# Design review: a minibinder for a DUF4274 domain

Target, a DUF4274 domain-containing protein from Bacillaceae: MQGKDFKFLEKLLSEMDEEKVIAQLSIIQDPFTLHVFAANYNWDNGFNIPFAILENKHCDLGTGLLLFYEGDGYILLVNEKEVLTSENKEWKIFLHTLYKKLMNLDFHSQQIAFDSGLTKVQKFKLQKENPSIEEVFINISQGVEVDTRVL

Starting binder, 81 residues: MSREELKRIAAENIDEIIRKYWENIPDISPGLEDYELLKDIGKRIKERLAAGEDLNEVFKKYTGDERRALSRALRLYLYGD

Computed backbone of the complex, before any changes:
Amino acid sequence: MQGKDFKFLEKLLSEMDEEKVIAQLSIIQDPFTLHVFAANYNWDNGFNIPFAILENKHCDLGTGLLLFYEGDGYILLVNEKEVLTSENKEWKIFLHTLYKKLMNLDFHSQQIAFDSGLTKVQKFKLQKENPSIEEVFINISQGVEVDTRVL
Amino acid sequence: MSREELKRIAAENIDEIIRKYWENIPDISPGLEDYELLKDIGKRIKERLAAGEDLNEVFKKYTGDERRALSRALRLYLYGD
């Protein structure tokens, strides 16, 4: 259910060798371990590791949603032009790739609940301005809540 | 908007960000826990900036939960109406 390898996750989160992190992420088979890693990732370290999490075939929908919102994907929903005109090419590619995966529910499982923290007003505005917006972006995803504190 | 700009906006406006988040707690779950984190974040930002720390260094030390709380609050501040 939850990642029981807190020592493993703590070590991996502190690893400075990006290629080593990506290699270790690629062999994780437990979606909950992936999710706890994603929840503790420092985005100042770029988009290569988030991409590696998405590429893991055990990645859960809840983890995809976490990456979307933590990667500032809300901006894509409310002001697409800000994303399209950004000089941050990796961000644009990441968000559009993840958006398509979420649209298609292209994930291994739906076992982890993720709450975006959108307010009722924000949800209403999104639905009003984008009547075809998929529920996946609005609703808490199906599954169990996971304690993401690794410290 | 760049992540550096978001950090600057958060640091410059943290009190208003926290106040606006407090005003919306009934709509946010789990709002009270996030609010307590935001108060701690706000206090640390002010203390570390007053001590002369660089903006990026100020933001490196937050936990995943703290970053999420700030992200939700900043989202409400920037795009809430």

The site included the target's Ala39–Asp44 stretch, a helical patch from Tyr69 to Glu82, the Phe114–Thr119 loop with the helix after it, and Thr148. The binder met it mainly with helices 1 and 4. Binding was never measured; all structures and outcomes here came from computational prediction. Each round modified the template, meaning the best design up to then.

## The acidic edge and the loop

Round 1 put lysine in place of Leu6, which grazed target Asp72, and alanine in place of Arg19, which had no steady contact. In silico, affinity improved greatly, and this variant became the template. Lys6 formed a salt bridge to Asp72, while binder Arg3 lost its own. A positive charge beside that carboxylate plausibly helped, though the replacements were not tested separately.

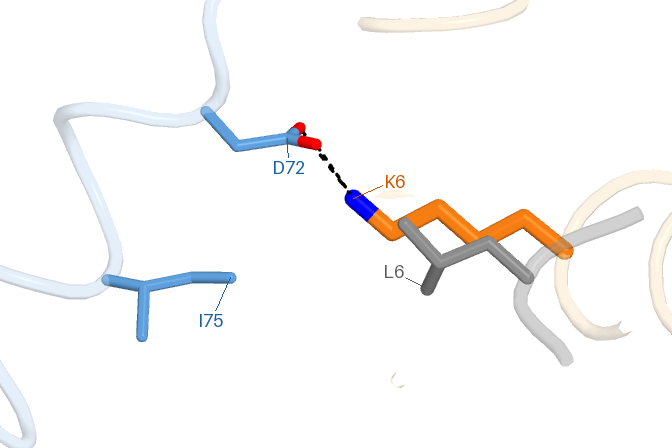
Lysine in place of Leu6 near target Asp72 and Ile75, with the old side chain gray, the new one orange and target residues blue. Dashes in these pictures mark polar contacts in a single prediction; the text goes by what most predictions agree on, which may be fewer bonds.

Round 2 tried tryptophan in place of Asp27, which rested on target Lys120, and tyrosine in place of Arg72, which hydrogen-bonded to the backbone of target Asp115 and Ser116. Per the model, binding fell far below the template's. No reliable pose emerged, perhaps because tyrosine cannot reproduce arginine's spread of hydrogen-bond donors.

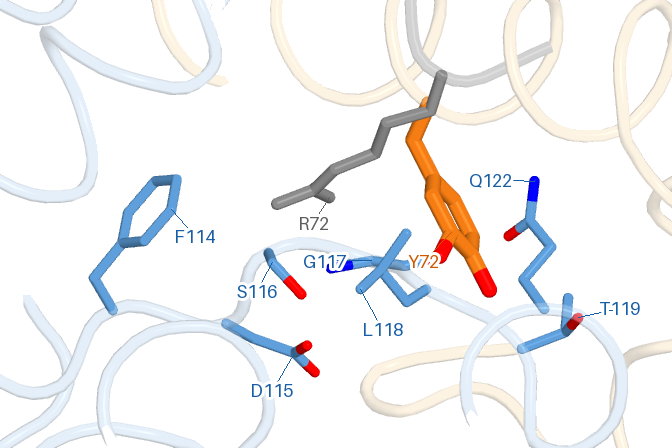
Tyrosine in place of Arg72 beside the target's Phe114–Thr119 loop.

Round 3 placed glutamate at Arg67, which bonded to the backbone of target Asn40, and alanine at Arg75, which lay against target Tyr74 and Leu118 and bonded to the Ser116 and Gly117 backbone. Predicted binding was much weaker. The binder could not be placed confidently; losing both arginines' backbone bonds may explain why.

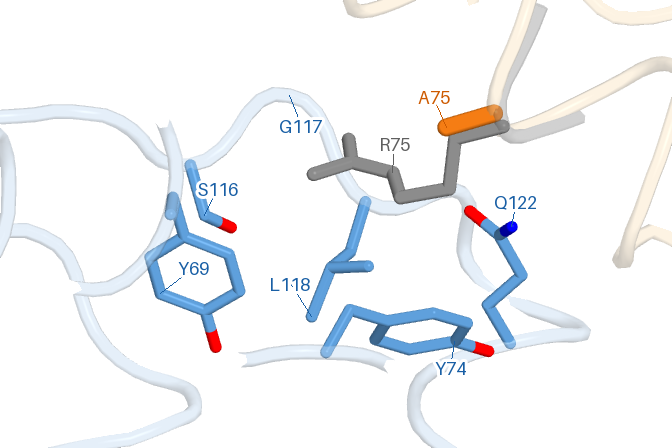
Alanine in place of Arg75, overlaid on the earlier pose, near target Tyr74, Ser116, Gly117 and Leu118.

Round 4 used tyrosine in place of Asn24, which brushed target Thr119, and histidine in place of Arg75, the link between target Tyr74 and the loop. The variant showed a large loss in computed affinity. Tyr24 packed against Thr119, and His75 kept Tyr74 and bonded to target Gln122, but the loop backbone bonds were gone. Histidine was probably too short to make them.

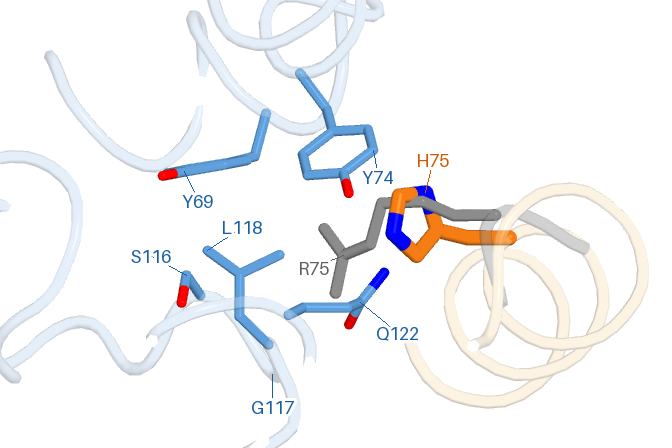
Histidine in place of Arg75 near target Tyr74, Ser116, Gly117 and Gln122.

## The N-terminus and helix 4

Round 5 introduced phenylalanine in place of Met1, whose backbone bonded to target Glu82, and lysine in place of Arg3, which lay on target Trp43 and paired with Asp44. Modelled affinity declined relative to the template. Phe1 kept the backbone bond, while Lys3 bonded only to the Trp43 backbone. These contacts did not reveal which replacement was costly.

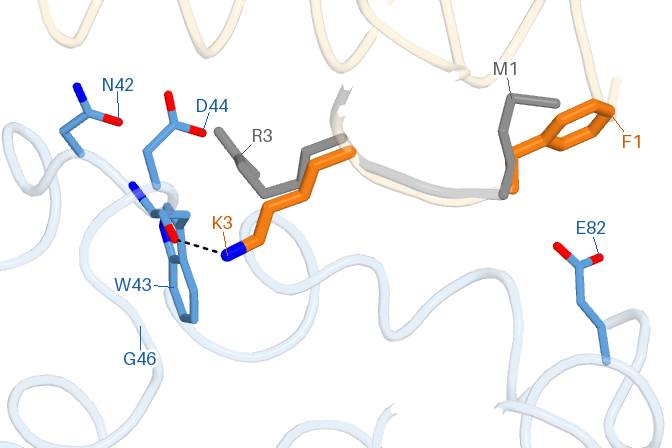
Lysine in place of Arg3 and phenylalanine in place of Met1, with target Trp43, Asp44 and Glu82.

Round 6 put serine in place of Lys6, the partner of target Asp72, and glutamate in place of Arg68, which packed on target Glu70 and bonded to Thr148 and the Ala39 backbone. The model ranked binding far lower. It found no dependable pose, consistent with removing two positive charges from an acidic surface and adding a negative one.

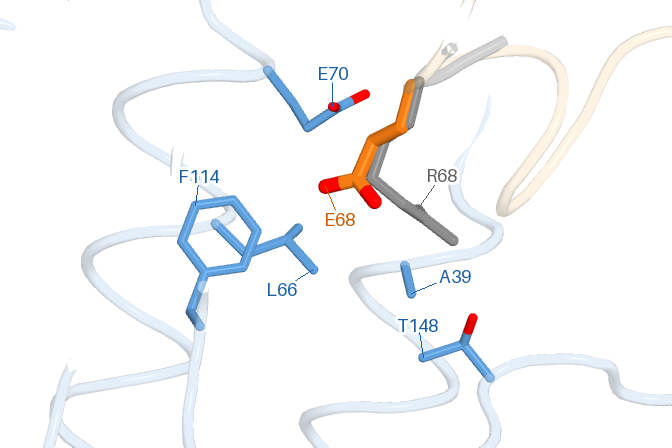
Glutamate in place of Arg68, overlaid on the earlier pose, near target Ala39, Glu70 and Thr148.

Round 7 tested serine in place of Arg3, at target Trp43 and Asp44, and methionine in place of Arg67, at target Asn40. Binding was assessed computationally as on par with the template, which was retained. Ser3 hydrogen-bonded to Asp44, and Met67 made no steady contact. Neither arginine appeared essential.

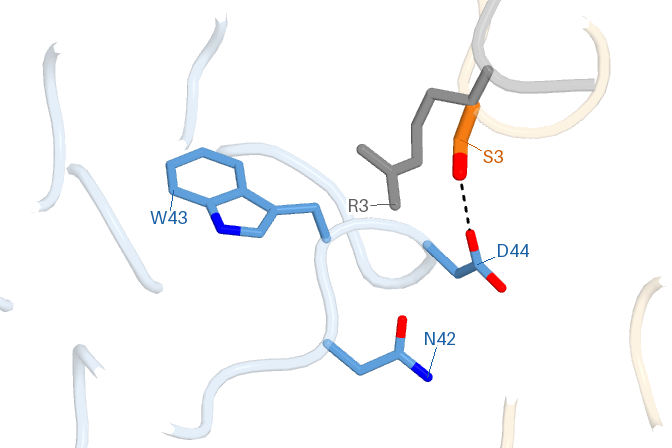
Serine in place of Arg3 near target Asn42, Trp43 and Asp44.

Round 8 brought glutamate in place of Asp65, which bonded to target Thr148, and glycine in place of Arg75, which held target Tyr74 and the loop. Expected affinity was at parity, and the template stayed. The pose differed, however: Glu65 grazed target Glu55, and Gly75 grazed target Glu19 and Ala23. The tie therefore did not show that the original pose could spare Arg75.

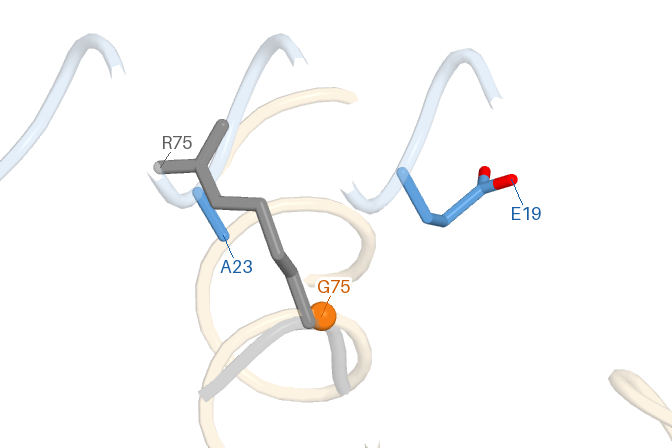
Glycine in place of Arg75, with the old binder overlaid on the new pose, near target Glu19 and Ala23.

Round 9 put phenylalanine in place of Arg67 and asparagine in place of Arg72, which had bonded to the target backbone at Asn40 and at Asp115 and Ser116, respectively. In silico, affinity declined steeply. The pose was uncertain. Since Met67 had been tolerated, losing Arg72 was the likelier cause, although the phenylalanine ring may have contributed.

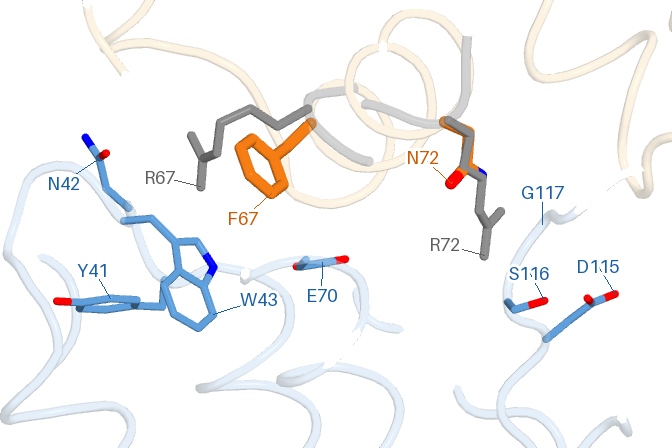
Asparagine in place of Arg72 and phenylalanine in place of Arg67, near target Asn42, Asp115 and Ser116.

## The binder's body and C-terminus

Round 10 tried glutamate in place of Trp22 and valine in place of Ile41, neither in steady contact with the target. Per the model, binding moved upward, making this the template. Neither new residue engaged the target, but binder Asn24 now packed on target Thr119. A subtle repositioning of helix 1 was one possible explanation.

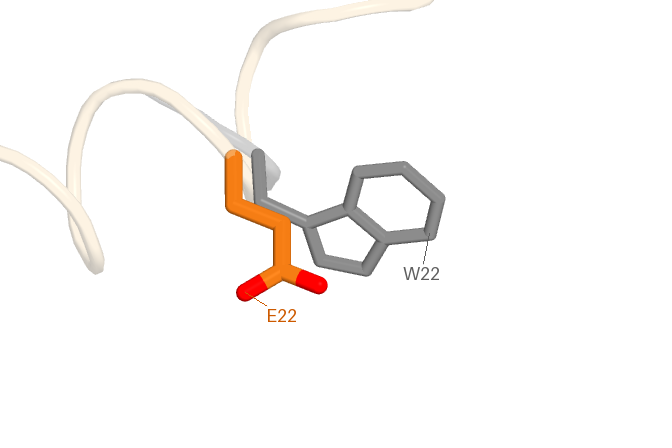
Glutamate in place of Trp22, with no target residue close enough to draw.

Round 11 combined alanine in place of Arg75, at target Tyr74 and the loop, with glutamate in place of Asp81, which skimmed target Lys125. Predicted binding was far weaker than the template's. Again no trustworthy pose appeared. Glutamate preserved the charge at 81, so suspicion fell on the missing arginine.

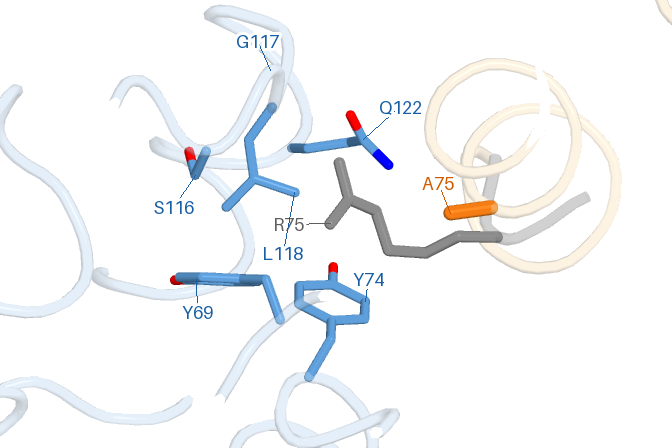
Alanine in place of Arg75 near target Tyr74, Ser116, Gly117 and Leu118.

Round 12 put leucine in place of both Ile25 and Tyr62, which lacked steady target contacts. The binder showed a gain in computed affinity and became the template. Neither leucine engaged the target, so the contacts left the gain unexplained.

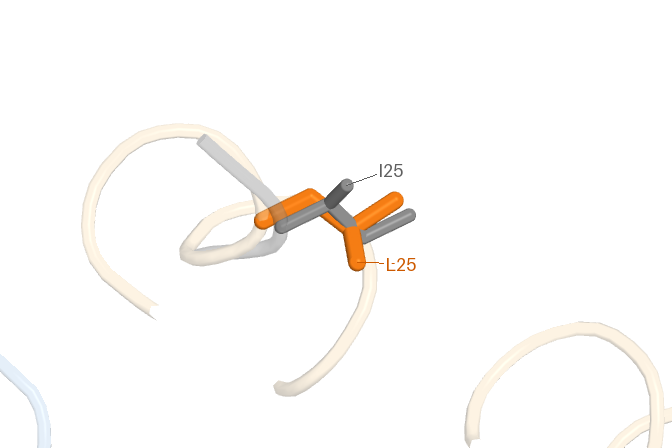
Leucine in place of Ile25, with no target residue within drawing range.

## Around Ala39 and Trp43

Round 13 used phenylalanine in place of Arg68, which reached target Ala39, Glu70 and Thr148, and glutamate in place of Arg72, which bonded to the target loop's backbone. Modelled affinity dropped sharply. No pose was credible. Neither new side chain donates hydrogen bonds, and glutamate would likely be repelled near target Asp115.

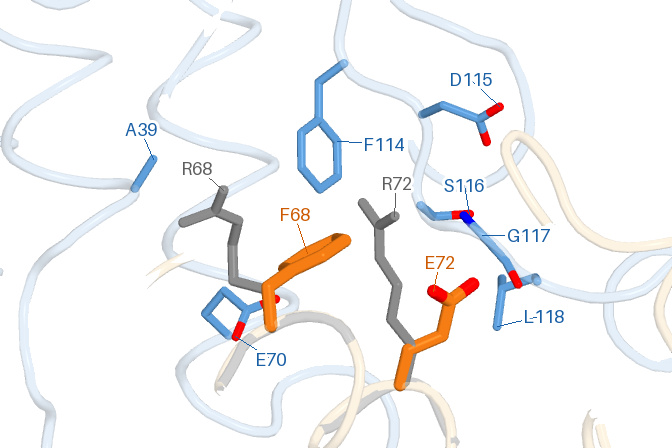
Phenylalanine in place of Arg68 and glutamate in place of Arg72, overlaid on the earlier pose, near target Ala39, Glu70, Asp115 and Ser116.

Round 14 tested threonine in place of Lys60, which brushed target Asn42, and histidine in place of Gly64, which brushed target Ala39 and Asn40. By the model's account, binding moved downward. His64 packed against and bonded to Ala39 and target Thr148, but Thr60 had no steady contact, and binder Arg67 and Asn24 lost theirs. The added bulk may have shifted the binder.

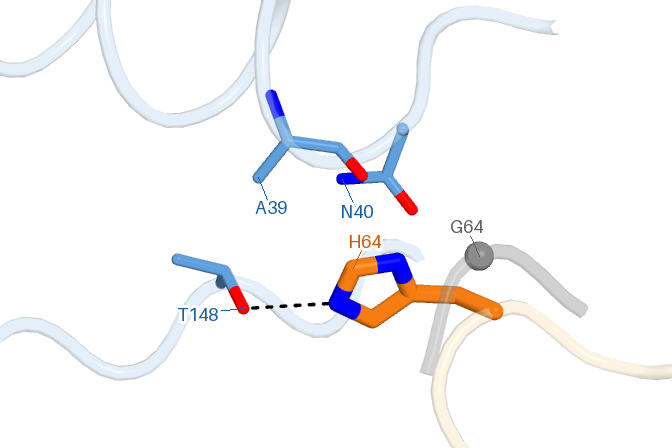
Histidine in place of Gly64 near target Ala39, Asn40 and Thr148.

Round 15 put histidine in place of Arg3, at target Trp43 and Asp44, and glutamine in place of Leu76, which rested on target Thr119. Binding was predicted to be weaker. His3 kept only Trp43 and Gln76 kept Thr119, while binder Arg75 lost target Gly117 and Leu118. That looser hold on the loop may have been the cost.

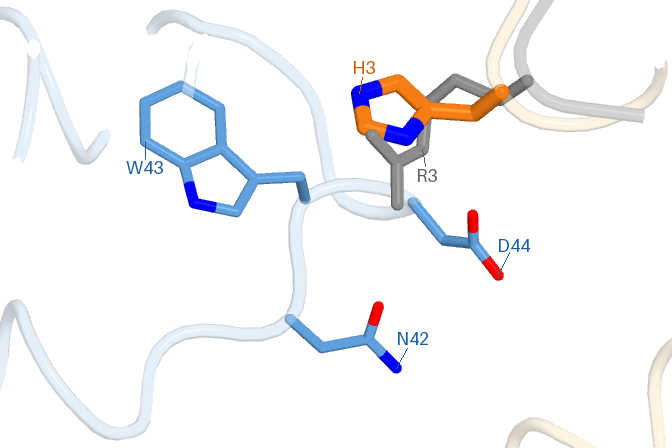
Histidine in place of Arg3 near target Asn42, Trp43 and Asp44.

Round 16 tried leucine in place of Arg3, the partner of target Trp43 and Asp44, and lysine in place of Glu22, which had no steady contact. Expected affinity matched the template's, so neither replacement was carried forward. Leu3 only grazed those residues and Lys22 stayed clear, again suggesting that Arg3's salt bridge was dispensable.

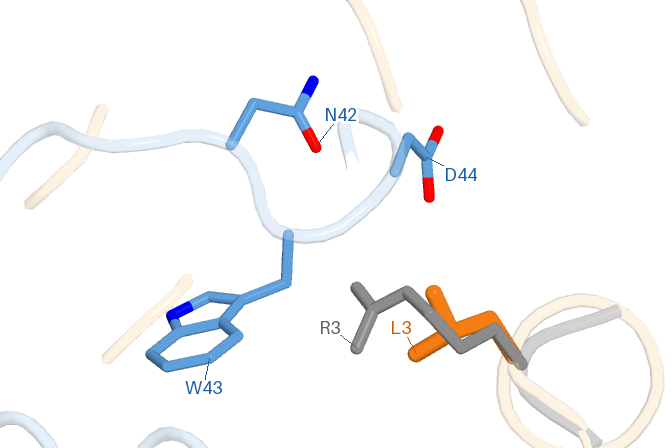
Leucine in place of Arg3 near target Asn42, Trp43 and Asp44.

## The loop and the adjoining helix

Round 17 introduced leucine in place of Arg72, bonded to target Asp115 and Ser116, and glutamine in place of Asp81, which lay on target Val121. In silico, affinity declined greatly. Leu72 merely skimmed target Ser116 and Gly117, Gln81 skimmed Val121 and Lys125, and binder Arg68 lost its bond to target Thr148. Leucine's side chain cannot bond to backbone carbonyls, which probably mattered.

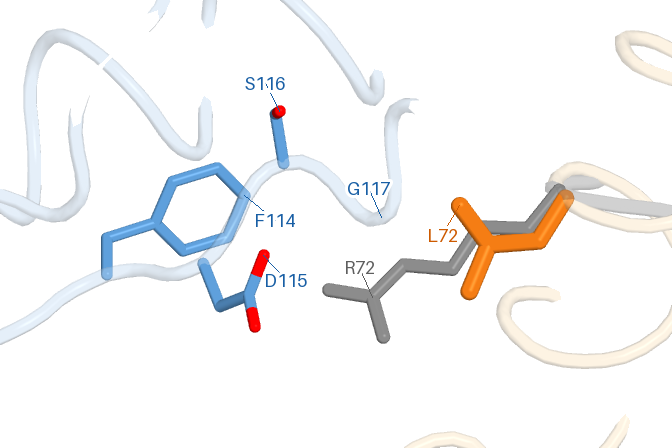
Leucine in place of Arg72 beside target Phe114, Asp115, Ser116 and Gly117.

Round 18 put glycine in place of Asp27, which packed on target Thr119 and Lys120, and glutamate in place of Asp81, at target Val121. Per the model, binding moved neither up nor down, and the template stood. Gly27 made a backbone-to-backbone bond with Lys120, and Glu81 kept Val121 while its backbone bonded to target Lys125. This tolerance of Glu81 further implicated Arg75 in round 11.

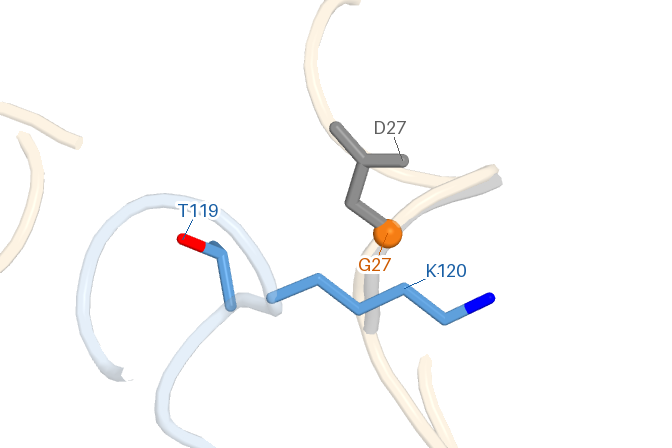
Glycine in place of Asp27 near target Thr119 and Lys120.

## What the target wants

The best design came from round 12 and carried Lys6, Ala19, Glu22, Leu25, Val41 and Leu62. It was predicted to bind far better than the start, with a confidently modelled interface.

Final binder: MSREEKKRIAAENIDEIIAKYEENLPDISPGLEDYELLKDVGKRIKERLAAGEDLNEVFKKLTGDERRALSRALRLYLYGD

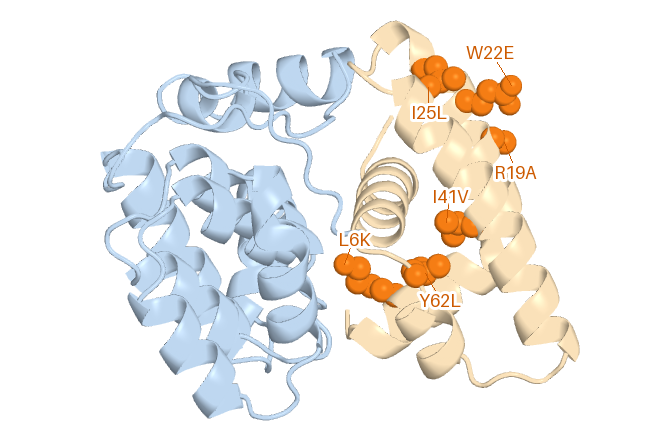
The final complex, with the target pale blue, the binder pale orange and side chains differing from the start as orange spheres.

The predictions favored long, positively charged hydrogen-bond donors on binder helix 4: Arg68 for target Ala39, Glu70 and Thr148, and Arg72 and Arg75 for the target's Asp115–Gly117 backbone. Every variant lacking one of them fared far worse or changed pose, although each also carried a second replacement.

The favored design also set Lys6 against target Asp72 and Lys7 against Asp44, with Leu76 on target Thr119. Its Tyr79, never varied, packed on target Tyr74 and Ile75 and bonded to Glu82. Binder positions 3, 27, 67 and 81 each accepted some replacement, and changes away from the interface brought predicted gains.

The predictions argued against acidic or nonpolar residues at binder positions 68 and 72, shorter side chains at 75 and, more tentatively, bulk at 64 or glutamine at 76.